Biochemist: The target is a tetratricopeptide repeat protein from Parvularcula, possibly just one domain of it.

Target sequence: MPILLFSAVQAADLQPYGREVCSVETGPEVGVGILCERALVALEAREVSVARELSETASKLAPSHPGVWIVRAKVARSVRQLDEARKHFEKAASLEPDNPAILIAAGDFEAEEGNVRGAAGLYERAAVIDPSYPGLAARLEALGDDVKPNEI

Starting minibinder, 86 residues: DGPSKIKISVERLSENVIRVTVIDEDGNEYEIEVDKKIPLHVLAYKVGPGSDKWYVTIVSSGMFFEFVVNEKDAKRLKAVMEEAAK

The two are predicted to dock like this:
Amino acid sequence: MPILLFSAVQAADLQPYGREVCSVETGPEVGVGILCERALVALEAREVSVARELSETASKLAPSHPGVWIVRAKVARSVRQLDEARKHFEKAASLEPDNPAILIAAGDFEAEEGNVRGAAGLYERAAVIDPSYPGLAARLEALGDDVKPNEI
Amino acid sequence: DGPSKIKISVERLSENVIRVTVIDEDGNEYEIEVDKKIPLHVLAYKVGPGSDKWYVTIVSSGMFFEFVVNEKDAKRLKAVMEEAAK
């Protein structure tokens, strides 16, 4: 009885592509993964203030959890705080430099911001670690299409 | 005469420890011990954009409680927990 029963969180109710970063376990804190996942759900629902509060709390409880820094980065980007977003992606990558979910999330940020070479480098590092990671091949292929031989 | 559906009581156990007891609308009793020396985070937010239900998430090192309640009870419980942690 010291911990209230979670309402069951169905995996199908969470975003499939963002959820992987929250499942990275690097600390012993109870409930940090739940805060992380709920921050992503709030962000998708455009509840930015809620997402910020949840992700900031998660990072205070588990500052070594790279997924919470990815979520903080996504929140910062959603309000165009791009310098803050990049700092949070860098923090996450420094905590687990060989985690494909983190590398792909950082690559997605760089691709969206137009840094094609930065995105490609991050995706290629992810491919070295896990070449069959879901959606990775498609990301690399899409970036390859951006390089054309007729550039002046 | 608000639509409050939970009961909250507070008992000081020692100089640094307060017990907050929550009884939900089904009569289940939950005892939350707040030690002022341990940082506590209390979050109250809607379950979803169209929901009239709110999460109250009470978390610290090694402790996690979560209630799904109406807005009035969420704000009330958050205030009680924050006061207990001072």

What does the site look like?

Structural biologist: It is mostly helical, with the target's G31, I34, L35, V50, L54, T57 and L61 lying among the charged R38, E53 and K60. The binder covers it with strands: H41, L43 and Y45 on the fourth, Y55, T57 and V59 on the fifth, F64 and E66 on the sixth. Every structure and binding effect we discuss is computed, not measured. Each step is compared with the template, the best design so far.

Biochemist: The first substitution in the binder is T57W. Is the prediction better, worse or a tie?

Structural biologist: Worse. Threonine only grazes the target's L35 and R38, while tryptophan lies against both and reaches L54. But the binder moves: its Y45 leaves target L54 and switches its hydrogen bond from R38 to E53, and its P49 loses target A45. The large ring seems to gain contact at its neighbours' expense.

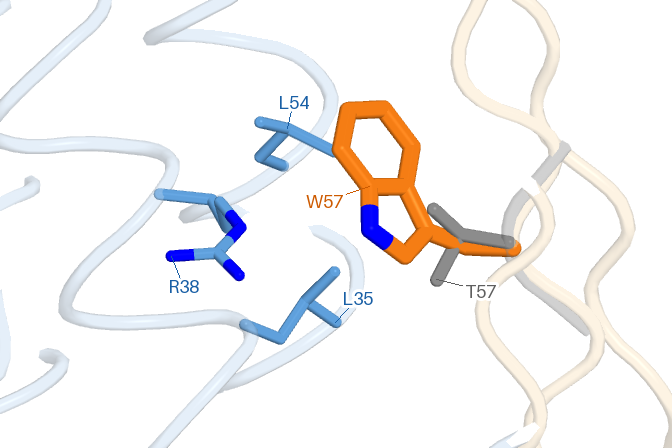
T57W near target L35, R38 and L54, with the old side chain gray, the new one orange and target residues blue. Here and below, any dashes link polar atoms that lie close in one sampled model; the text follows the consensus of the predictions, so the two can differ.

Biochemist: Is L43F predicted to outperform the template?

Structural biologist: No, it underperforms. Leucine rests on the target's E53 and T57; phenylalanine keeps E53 but trades T57 for L35 and L54. Although those are good hydrophobic partners, the binder resettles and its Y45 loses the hydrogen bond to target R38, which may outweigh the gain.

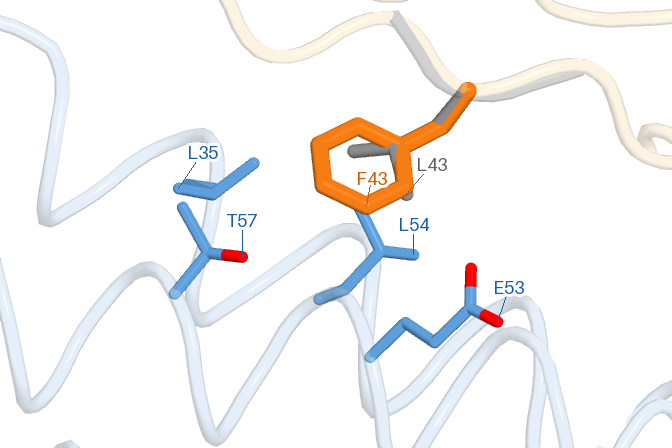
L43F with target L35, E53, L54 and T57.

Biochemist: Should I expect F64R to leave binding intact or change it?

Structural biologist: Expect a change, much for the worse. Phenylalanine covers the target's G31 and I34, and with arginine there is no reliable placement of the binder. Glycine leaves a helix surface open for a flat ring, and a charged group is probably a poor fit there.

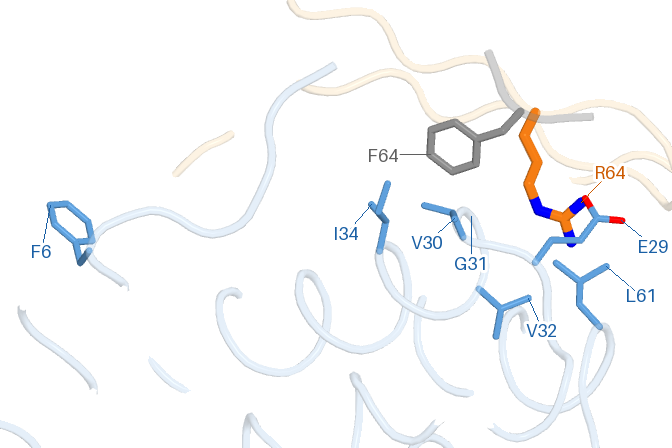
F64R and the target surface around G31 and I34.

Biochemist: Where does F64V land relative to the template?

Structural biologist: Below it, in the prediction. Valine still meets target G31 but falls short of I34. As the binder adjusts, its V59 picks up target L35 and its Y45 loses the hydrogen bond to R38. Being hydrophobic is apparently not enough at 64 without the reach.

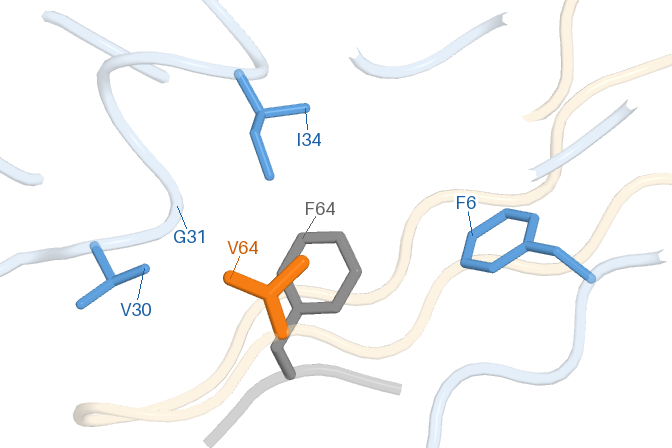
F64V with target F6, V30, G31 and I34.

Biochemist: How would you label H41Y together with V59A?

Structural biologist: Better in predicted binding, so this becomes the template. Tyrosine meets the same target residues as histidine, T57, K60 and L61, while alanine withdraws to the edge of L61. The binder shifts, and its F64 adds target L35. A broader ring or the extra room could be responsible; this step cannot separate them.

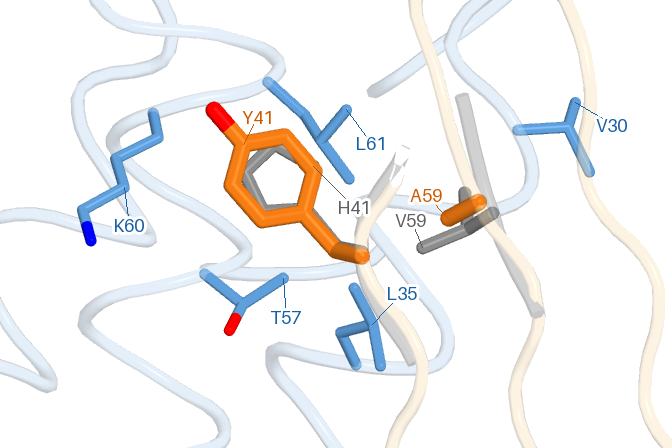
H41Y and V59A with target V30, L35, T57, K60 and L61.

Biochemist: Is it correct that E66H beats this new template?

Structural biologist: No, it is predicted to do far worse. Glutamate forms a salt bridge with target R38. Histidine, with no negative charge to offer, merely brushes the target's L4, L5, S7 and I34. The lost charge pair is a likely part of the cost.

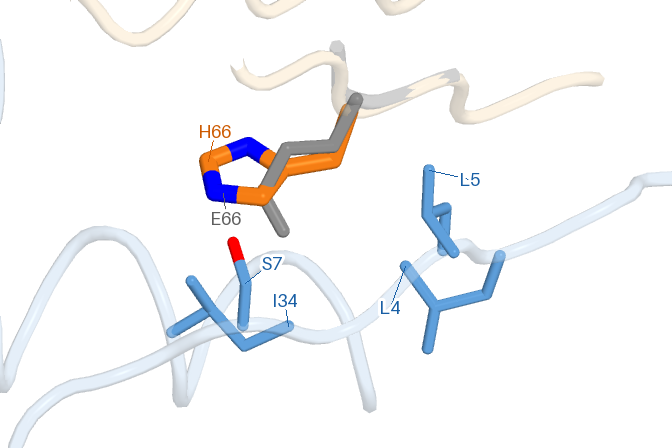
E66H with target L4, L5, S7 and I34.

Biochemist: Would L43R with E66A alter binding?

Structural biologist: Yes, it is predicted to weaken greatly, and no dependable complex emerges. The pair replaces the leucine lying on target E53 and T57 and removes the acid paired with target R38. Arginine might in principle pair with E53, but nothing here shows that it does.

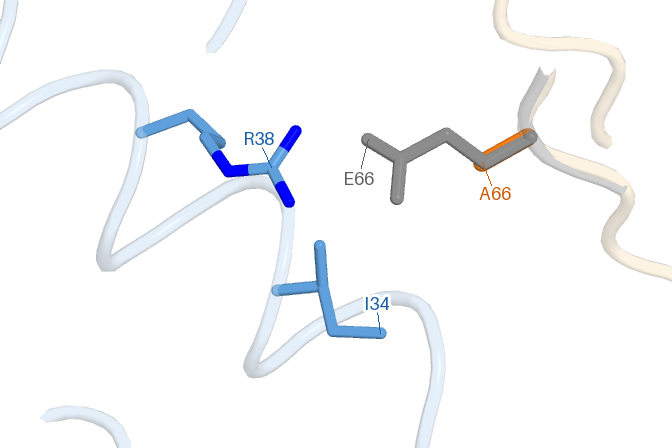
The E66A substitution with target I34 and R38.

Biochemist: Where do L43M and F64H together put us?

Structural biologist: Far below the template in the prediction, again with the binder's position uncertain. Methionine is a more flexible stand-in for the leucine on target E53 and T57. Histidine brings polar nitrogens to where phenylalanine covers target G31, I34 and L35. I suspect the histidine, but both changed at once.

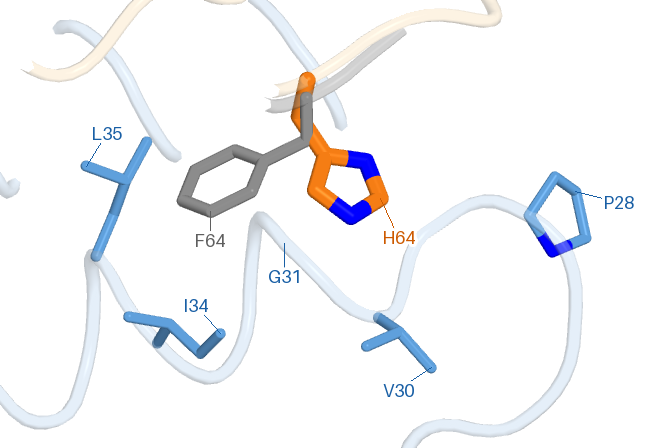
The F64H substitution with target P28, V30, G31, I34 and L35.

Biochemist: Better, worse or a tie for A59L?

Structural biologist: A predicted tie, so alanine stays. Leucine reaches the target's G31, L35 and L61, where alanine only skims L61. The binder rearranges, its L43 gaining target L35 and its Y45 gaining R38, while its F64 loses L35. The gains and the loss may simply cancel.

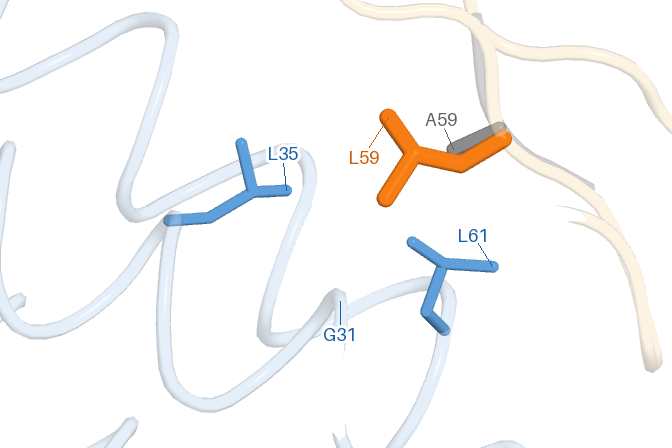
A59L with target G31, L35 and L61.

Biochemist: Does Y55W combined with F64L outperform the template?

Structural biologist: No, it is modelled as weaker, with the binder sitting differently. Tryptophan still leans on target R38 but lacks tyrosine's hydrogen bond to it. Leucine keeps target G31 and gives up I34 and L35. Either loss could matter.

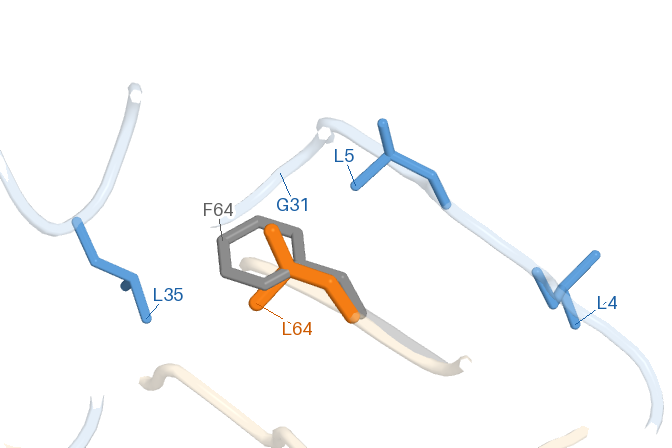
The F64L substitution with target L4, L5, G31 and L35.

Biochemist: Should I expect Y41L to preserve binding or change it?

Structural biologist: Expect a large drop. Tyrosine spans the target's T57, K60 and L61, whereas leucine holds only T57. The binder moves, and its L43 comes off target T57. A ring, histidine or tyrosine, seems able to span a stretch of helix that leucine cannot.

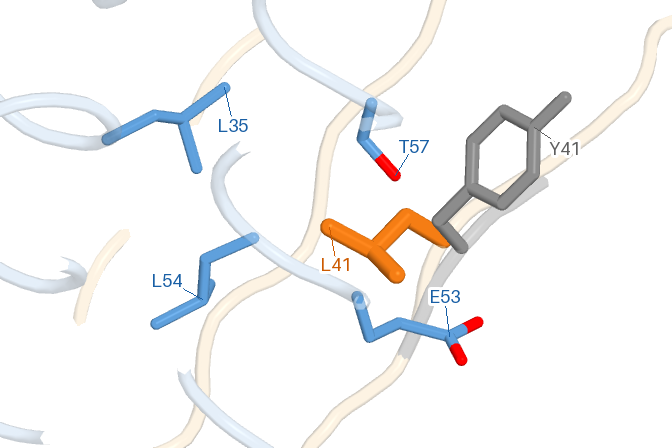
Y41L with target L35, E53, L54 and T57.

Biochemist: Where does Y55A land?

Structural biologist: Far below the template in predicted binding. Tyrosine both lies against target R38 and hydrogen bonds to it. Alanine makes no lasting contact with the target, and the binder is displaced. That suggests this arginine benefits from an aromatic partner as well as an acid.

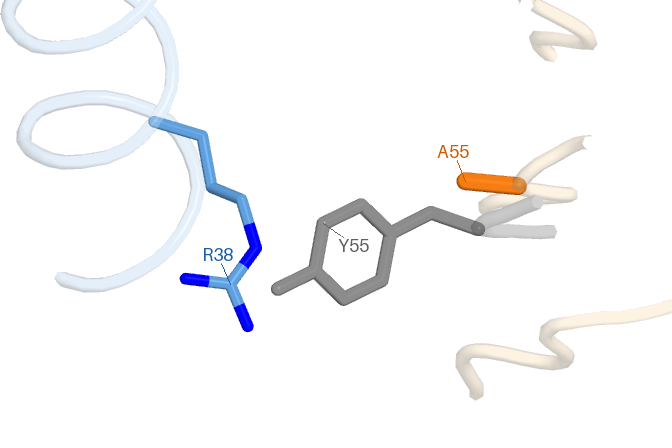
Y55A beside target R38.

Biochemist: What label does E66A get on its own?

Structural biologist: Worse, as computed. The salt bridge to target R38 is gone, the binder repositions, and alanine just grazes target S7 and L14. Like histidine, it argues for the acid, though the contacts don't explain why histidine costs more.

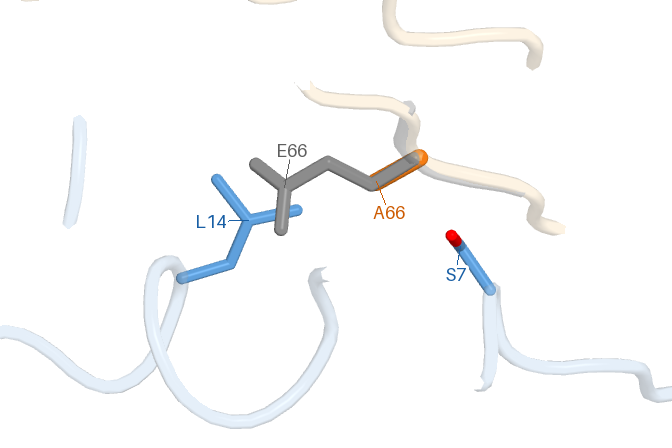
E66A with target S7 and L14.

Biochemist: Would I be correct to put Y45Q with Y55P ahead of the template?

Structural biologist: No, the prediction puts it far behind, in an altered orientation. Glutamine keeps target V50 and hydrogen bonds to E53, but loses L54. Proline touches target R38 without tyrosine's hydrogen bond. It also lacks the backbone NH used in strand pairing, so the sheet may suffer too. The blame cannot be divided.

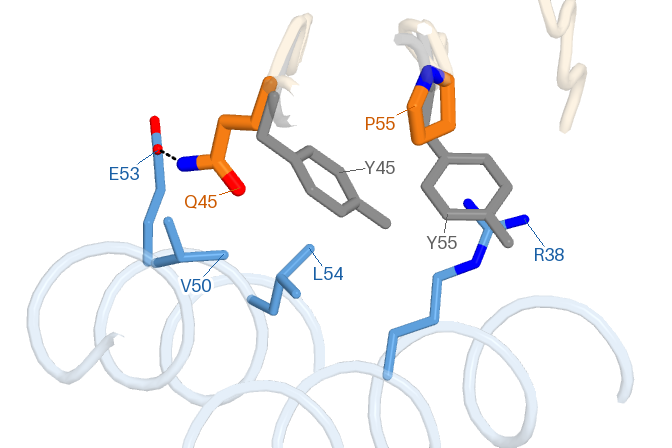
Y45Q and Y55P with target R38, V50, E53 and L54.

Biochemist: Does T57H in the binder leave binding as it is?

Structural biologist: It changes it for the better, by prediction, and joins the template. Threonine hardly reaches target L35; after the binder resettles, histidine sits against both L35 and R38. Tryptophan reached these too, so perhaps the smaller ring fills the space with less disturbance. The comparison is imperfect, since tryptophan was placed in the starting design.

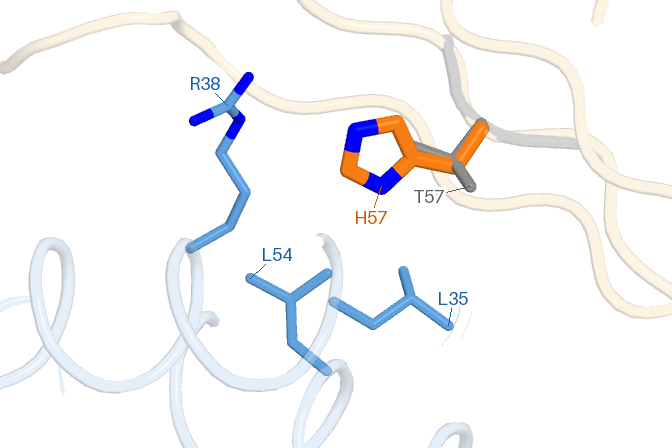
T57H with target L35, R38 and L54.

Biochemist: Where does F64Y with E66D fall against that template?

Structural biologist: Far below it in the prediction, with no trustworthy docking. The template's F64 covers target G31, I34 and L35, while its E66 touches target F6 and pairs with R38. Tyrosine adds a hydroxyl at a nonpolar patch, and aspartate shortens the acid's reach. Either could be the trouble, conservative as both look.

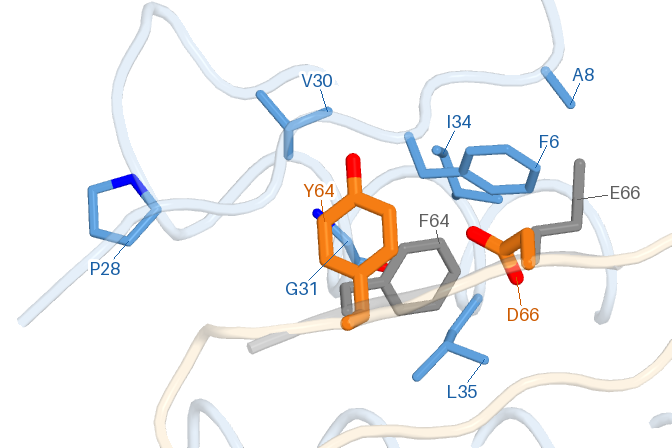
F64Y and E66D with target residues including F6, G31, I34 and L35.

Biochemist: And L43S with S61F: better, worse or a tie?

Structural biologist: A computed tie, so the template stands. Serine exchanges leucine's packing against target E53, L54 and T57 for a hydrogen bond to E53. In a binder loop, phenylalanine at 61 settles onto target L61, which serine scarcely reached. One may offset the other, or both may be neutral.

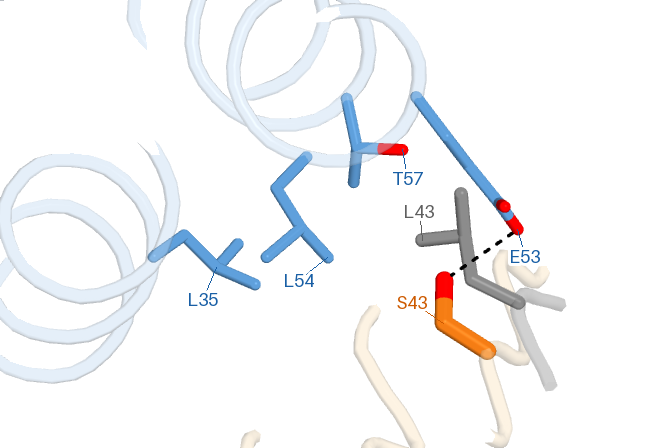
The L43S substitution with target L35, E53, L54 and T57.

Biochemist: Which design comes out best overall?

Structural biologist: The one carrying H41Y, T57H and V59A. It is predicted to bind far better than the start, and its interface is modelled with confidence.

Final sequence: DGPSKIKISVERLSENVIRVTVIDEDGNEYEIEVDKKIPLYVLAYKVGPGSDKWYVHIASSGMFFEFVVNEKDAKRLKAVMEEAAK

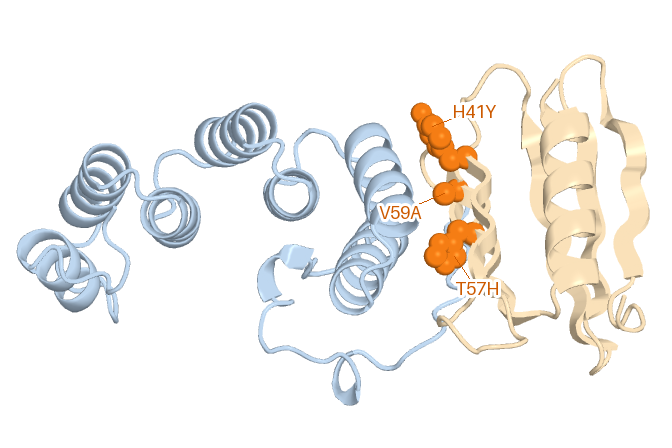
The final complex, target pale blue and binder pale orange, with side chains that differ from the start as orange spheres.

Biochemist: So what does this target want from a binder?

Structural biologist: The predictions favor surrounding the target's R38 with three binder residues: glutamate at 66 for the salt bridge, tyrosine at 55 for packing and a hydrogen bond, and histidine at 57, which also covers target L35. They favor phenylalanine at 64 over the target's G31, I34 and L35, and tyrosine at 41 across its T57, K60 and L61.

The binder's L43 and Y45 complete the face around target L54, though the evidence for needing exactly those side chains is thinner. Position 59 accepts alanine or leucine about equally.

The predictions argue against arginine or valine at 64, losing the acid at 66, giving up the rings at 41 or 55, and oversized rings such as phenylalanine at 43 or tryptophan at 57. Extra contact seems to help only when the rest of the binder keeps its hold.